The target was a cupin domain-containing protein from Parasutterella, possibly just one domain of the full protein. The site lay on neighbouring strands and loops, where exposed aromatic side chains sat among charged ones. The binder was a nanobody.

Target sequence: MSQQIPGMPVHNGIVIFEPGARTFWHIHPASQFFTALRGEGRTGVYGEKARVVKPGDAVICPAGVKHFHGAGPDTQMVQMTVTGDHPEGKRVTWLEEVTDEQYNNIEK

Starting nanobody: DVQLVESGGGLVQPGGSLRLSCAASESIFGIYQIAWYRQGPGEQRELVAVIFNDDSTKYADSVKGRFTISRDNAKNMVYLLMSNLRPEDTAVYYCNRSRAGPWGQGTQVTVSS

Here is the predicted structure of the unmutated complex.
């Protein structure tokens, strides 16, 4: 689901991840915010340890930063995103797959 | 949990074509990505192609220009159209949302004369 918000250059969406599922590494041209609505999420910036996203946590994915999001290994995760509309229409840059080593390298 | 079931494999001559199907047990709405992987005898499973929820695609270098991934949300299907097949494309093909599993039984593709 994706919606425009009147007066704001953003759109929102709902994304569902099954246990262990994760995006590829990617870069947004404008910042994205997300929160976990259900289940436990996982997110990481390239080169850093991944971290747990609990229901109600807010995560900012800054423009230009290589990152991933997904579910933790044991639960489905439902996230709501709010994504900036880039004024020049630039799109997501999809990069390589997140490895199991990267996914499992989690900050405690 | 959404089940993904592969089909459409078979025996084909070099240069031939096949279309693999990945049937989802539920709506694929909200699924961020679906990818095809393959595993040849004694080899590790490798990414072949991926389609994202924004319809962007990526392909392994070994299949670029020959394979096309697509989806049909109304039918809850993802397809891999394989053209100009080569013996090295012989493998069990799997679809999944990511490398994390669980894995289905896959569908065997054999390219041989």

Residues were numbered sequentially along each chain, without an antibody numbering scheme. All structures and outcomes were computed predictions, and none was confirmed by experiment. Each candidate was built on, and compared with, the best design so far, called the baseline. Swaps were always in the binder.

The first candidate combined Phe29 to Trp in CDR1 with Ser98 to Gly in CDR3. Phe29 had rested on the target's Met1, while Ser98 had grazed its Gly20, Ala21 and Arg22. With these swaps, recognition of the target was predicted to deteriorate. Trp29 found only the same methionine, and Gly98 held no lasting contact. The larger ring apparently added little, while glycine may have loosened CDR3.

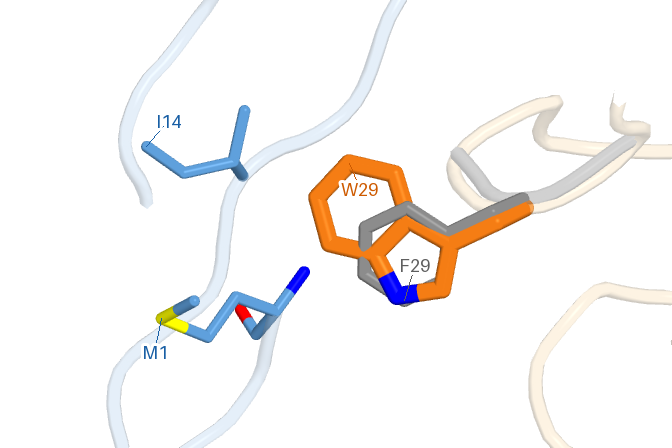
Phe29 to Trp near the target's Met1 and Ile14, with the old side chain gray, the new one orange and target residues blue. Here and below, any dashes link polar atoms that lie close in one sampled model; the text follows the consensus of the predictions, so the two can differ.

Next came Asp54 to Tyr and Lys58 to Tyr, both in CDR2. Asp54 had hydrogen-bonded to the target's Trp94, and Lys58 had lain against its Trp94 and Leu95. The model expected binding to fall sharply. It could not place the nanobody reliably, so there were no contacts to explain the loss.

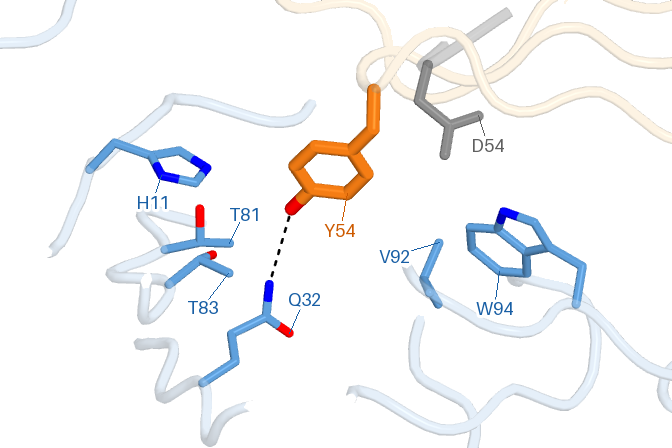
Asp54 to Tyr, with the target's Gln32, Val92 and Trp94 among the residues drawn.

Tyr32 to Leu in CDR1 was paired with Ser98 to Lys. The tyrosine had covered the target's Val15, Phe17, Thr23 and Trp94, whereas the serine made only glancing contact. Given these swaps, the nanobody was expected to bind worse. Leu32 no longer reached Val15. Lys98 met Ala21, but its neighbours Arg97 and Ala100 lost their packing on the target. Leucine may have underfilled a broad hydrophobic patch, or lysine may have disturbed CDR3.

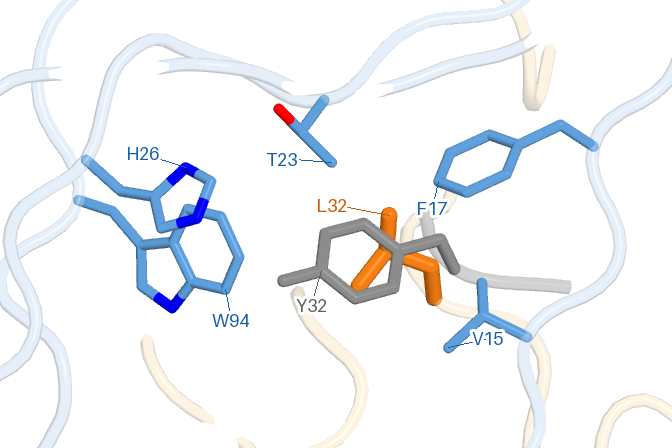
Tyr32 to Leu beside the target's Val15, Phe17, Thr23 and Trp94.

Val50 to Ile changed a CDR2 residue that sat against the target's Phe24. The predicted binding was much weaker than the baseline's, and no trustworthy pose emerged. Isoleucine is only one methylene larger than valine, so the space beside Phe24 may have been tight, though no contacts were available to show it.

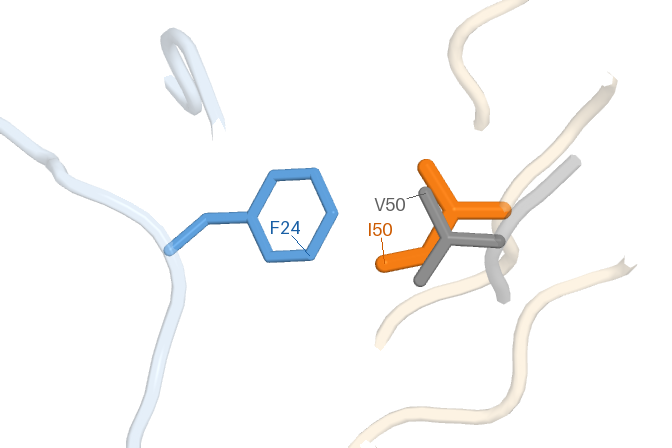
Val50 to Ile beside the target's Phe24.

Gln33 to Trp in CDR1 came with Asp54 to Leu. Gln33 had hydrogen-bonded to the backbone of the target's Arg22 and Phe24 and lain against Thr23 and Phe24, while Asp54 had bonded to Trp94. The pair was a predicted setback. Trp33 kept the Arg22 bond and Phe24 packing but lost the rest, and Leu54 merely brushed Arg91. The lost hydrogen bonds were a plausible cost, though neither swap could be singled out.

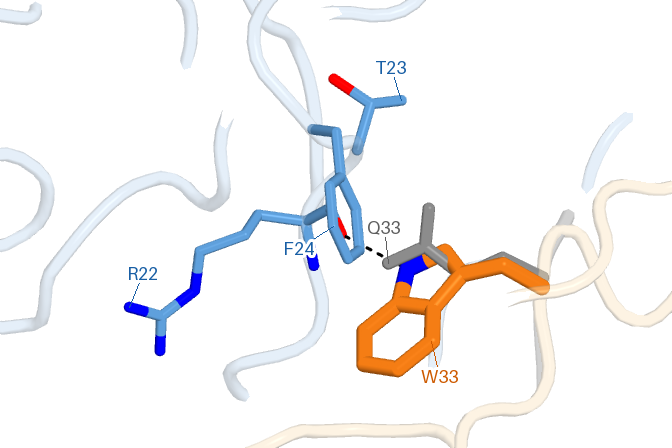
Gln33 to Trp beside the target's Arg22, Thr23 and Phe24.

Tyr32 to Phe removed the hydroxyl from the ring that covered the target's Val15, Phe17, Thr23 and Trp94. Recognition was predicted to continue essentially unaltered, and the baseline stayed. Phe32 traded contact with Trp94 for Arg22 and kept the others. The ring therefore seemed to matter more than its hydroxyl.

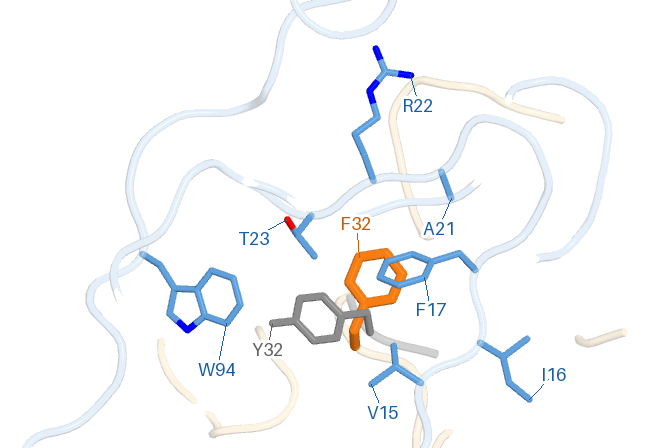
Tyr32 to Phe among the target's Val15, Phe17, Arg22, Thr23 and Trp94.

Phe52 to Ile altered a CDR2 residue that touched both Phe24 and Trp94 of the target. The model expected binding to fall. Ile52 reached only Trp94. Although new hydrogen bonds appeared elsewhere, the binder's Gln33 lost its Arg22 bond and Phe24 packing, and its framework Tyr37 lost a bond to the target's Glu97. A short, branched side chain probably could not span the two aromatics as a flat ring had.

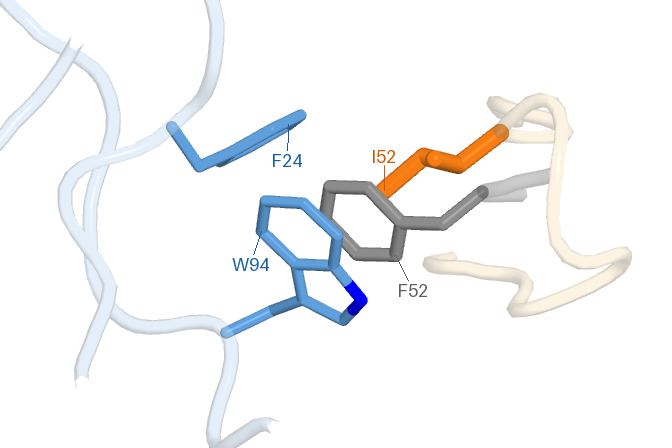
Phe52 to Ile with the target's Phe24 and Trp94.

Gly30 to Arg in CDR1 was combined with Gly101 to Arg in CDR3. Gly30 had shared a backbone hydrogen bond with the target's Ile16, and Gly101 had skimmed Pro19. So changed, the nanobody was expected to bind better, and it became the baseline. Arg30 kept the Ile16 bond, and Arg101 made a backbone bond to Pro19. The binder's Tyr32 also bonded to the target's Gln79, and Ser98 engaged Arg22 and Phe24. Neither arginine formed a salt bridge, so the benefit may have come from replacing flexible glycines and steadying the loops.

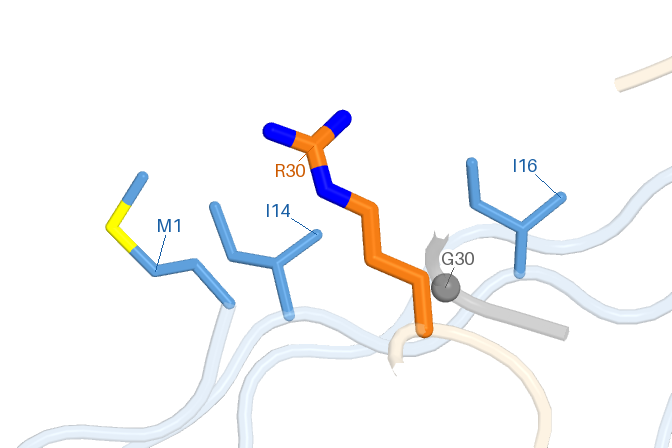
Gly30 to Arg near the target's Met1, Ile14 and Ile16.

Gln33 to Asn shortened an amide that now bonded to the target's Arg22 backbone and lay against Phe24. The predicted binding was about level with the baseline, and the swap was not kept. Asn33 retained the Phe24 contact without the hydrogen bond, while the binder's Phe29 gained a backbone bond to Met1. Either the Arg22 bond was dispensable or its loss was offset.

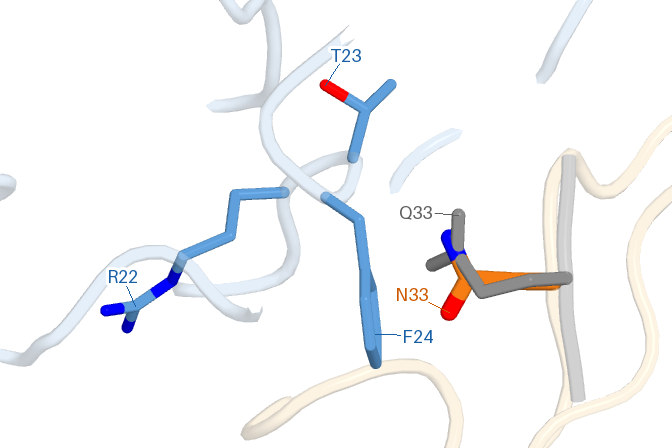
Gln33 to Asn with the target's Arg22, Thr23 and Phe24.

Gln33 to Val was then paired with Arg99 to Ser in CDR3. Gln33 had engaged the target's Arg22 and Phe24, and Arg99 had formed salt bridges with its Glu97 and Asp100 despite lying against the like-charged Arg22. This was predicted to be a severe setback. Val33 hardly reached the target. Ser99 still touched Arg22 and hydrogen-bonded to Glu97, but both salt bridges were gone, as was the one between the binder's Arg97 and the target's Glu18. Lost charge pairing and a poor fit for valine could both have contributed.

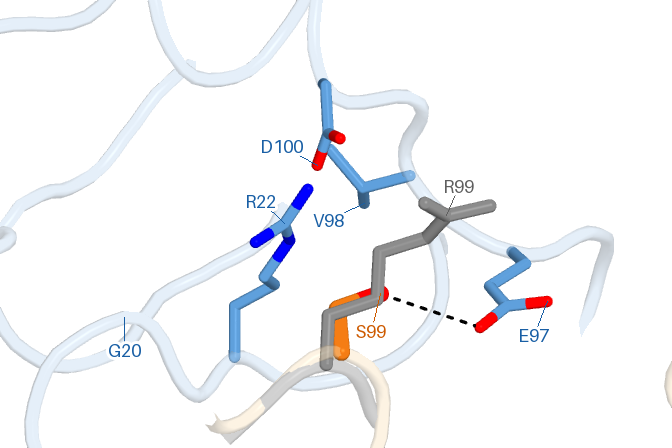
Arg99 to Ser near the target's Arg22, Glu97 and Asp100.

Another candidate carried Arg99 to Gln and Arg101 to Met, replacing the binder's partner for the target's Glu97 and Asp100 and the residue bonded to Pro19. Recognition was predicted to deteriorate. Gln99 hydrogen-bonded to Arg22 and the Val98 backbone, while Met101 only brushed Pro19. Neutral hydrogen bonds apparently did not make up for the lost salt bridges and backbone link together.

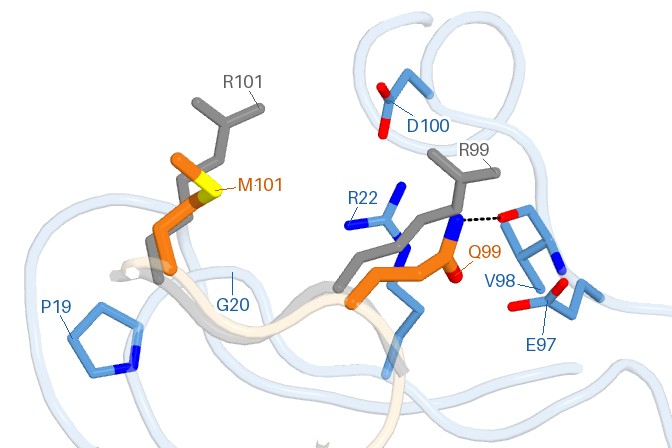
Arg99 to Gln and Arg101 to Met, with the target's Pro19, Arg22, Glu97, Val98 and Asp100.

Gln33 to Val was also tried with Phe52 to Tyr. Both original residues had touched the target's Phe24, with Gln33 also bonding to Arg22 and Phe52 reaching Trp94. The model expected binding to fall steeply. Val33 kept only the Phe24 contact, while Tyr52 preserved both aromatic contacts and added a bond to the Leu95 backbone. These contacts did little to explain so large a drop. Valine, shared with an earlier steep loss, was a suspect but was never tested alone.

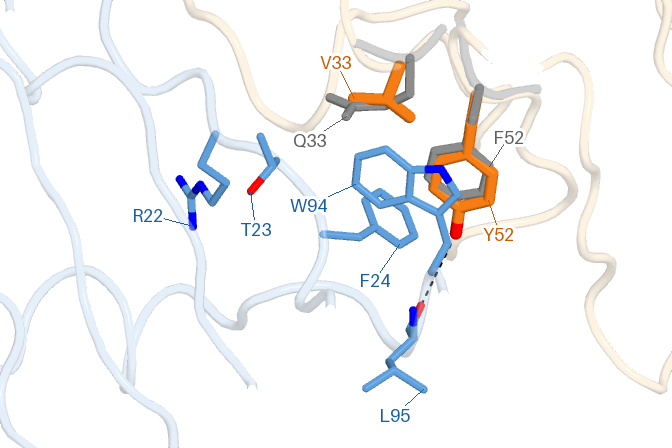
Phe52 to Tyr and Gln33 to Val, with the target's Arg22, Phe24, Trp94 and Leu95.

Asp54 to Ile came with Ala100 to Ser in CDR3. In this baseline, Asp54 had a salt bridge to the target's Arg91 and hydrogen bonds to Arg91 and Trp94, while Ala100 rested on Ala21. With these swaps, the nanobody was expected to bind far worse. Ile54 only grazed its former partners, Ser100 shifted to Glu18, and the binder's Arg30 lost its Ile16 bond. A hydrocarbon side chain probably suited the polar surroundings of position 54 poorly, though the serine may have shared the blame.

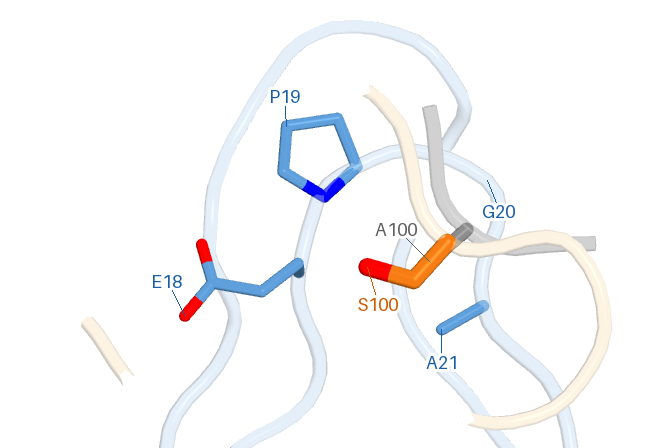
Ala100 to Ser beside the target's Glu18, Pro19, Gly20 and Ala21.

Lys58 to Arg changed a residue that by now made only slight contact with the target's Trp94 and Leu95. The predicted binding improved, and this became the baseline. Arg58 bonded to the Leu95 backbone and lay along Leu95 and Glu96, although Arg30 lost its Ile16 bond. Arginine's longer reach and flat guanidinium group, rich in hydrogen-bond donors, probably fitted this strand better than lysine's amine.

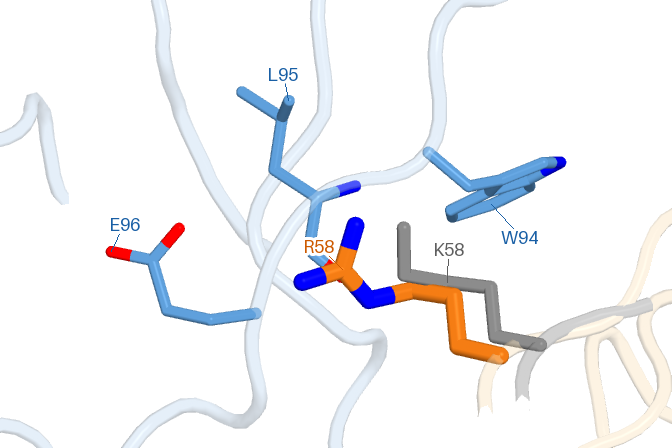
Lys58 to Arg alongside the target's Trp94, Leu95 and Glu96.

Gln33 to Asn returned, now with Arg97 to Glu in CDR3. Gln33 still engaged the target's Arg22 and Phe24, while Arg97 only skimmed Glu18, Ala21 and Arg22. The pair was a predicted improvement and was carried forward. Asn33 kept both interactions, and the binder's new Glu97 settled against Glu18 and Ala21. Its Val2 also met Glu18, and Arg30 regained the Ile16 bond and touched Ile14. Two neighbouring glutamates should repel, so closer packing was a likelier explanation than charge. Asparagine alone had been neutral on an earlier baseline, which hinted at a role for the glutamate without isolating it.

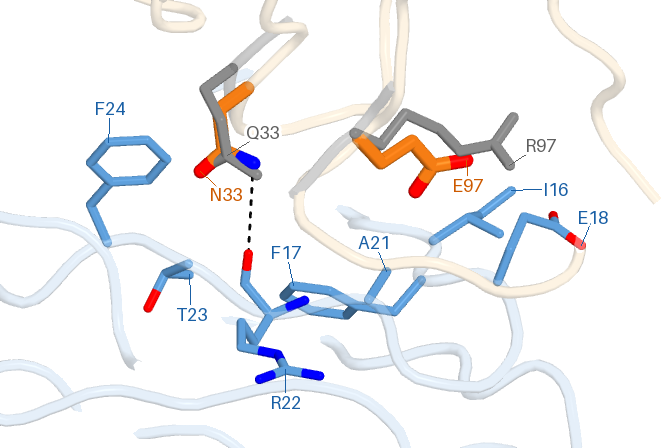
Arg97 to Glu and Gln33 to Asn, with the target's Glu18, Ala21, Arg22 and Phe24.

Phe29 to Asn was paired with Asp54 to Thr. Phe29 now scarcely reached the target's Met1, and Asp54 held a salt bridge to Arg91. Recognition was predicted to remain about the same, so the baseline stayed. Asn29 was equally peripheral, and Thr54 hydrogen-bonded to Trp94 in place of the salt bridge. A small polar residue seemed sufficient at position 54, even without a charge.

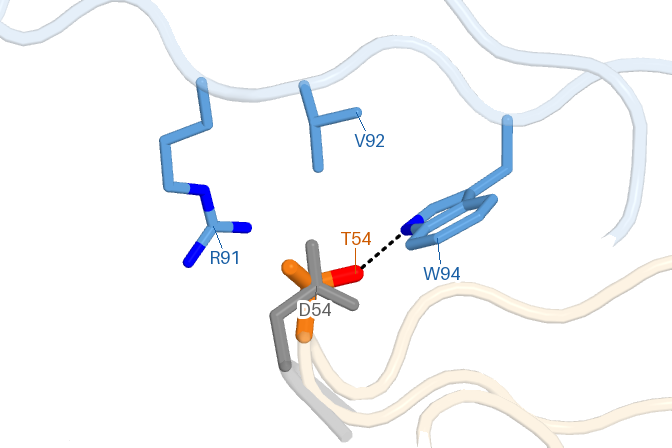
Asp54 to Thr near the target's Arg91, Val92 and Trp94.

The best design overall carried Gly30 to Arg, Gln33 to Asn, Lys58 to Arg, Arg97 to Glu and Gly101 to Arg. Its interface was modelled with confidence, and its predicted binding was far better than that of the starting nanobody.

Best design: DVQLVESGGGLVQPGGSLRLSCAASESIFRIYNIAWYRQGPGEQRELVAVIFNDDSTRYADSVKGRFTISRDNAKNMVYLLMSNLRPEDTAVYYCNESRARPWGQGTQVTVSS

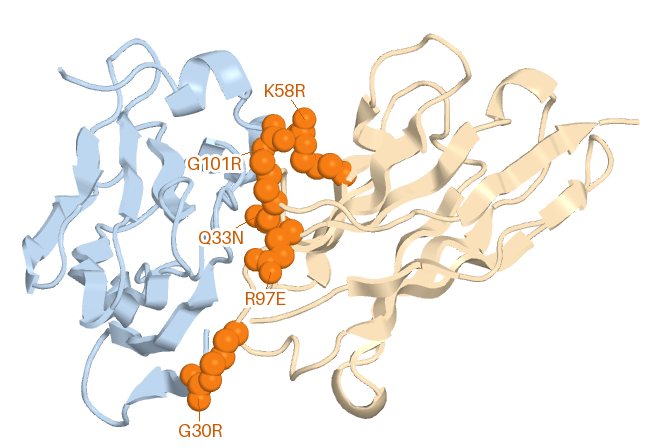
The whole final complex, with the target pale blue, the binder pale orange and the side chains that differ from the start as orange spheres.

Taken together, the predictions favored a hydrophobic centre built around the target's Phe17, Phe24 and Trp94. On the binder, this meant tyrosine or phenylalanine at 32, valine at 50 and phenylalanine at 52, with framework Leu47 also against Phe24. Around that centre they favored an amide at 33 facing the target's Arg22 backbone, a small polar residue at 54, arginine at 58 along Leu95, and arginine at 99 paired with the target's Glu97 and Asp100. Arginines at 30 and 101 were favored as a pair, with backbone bonds to Ile16 and Pro19, as was glutamate at 97 together with Asn33.

The clearest swaps to avoid were isoleucine at 50 or 52, each predicted to weaken binding on its own. Evidence from paired swaps also argued against leucine at 32, valine or tryptophan at 33, large or hydrophobic residues at 54, glycine or lysine at 98, and removal of the positive charge at 99.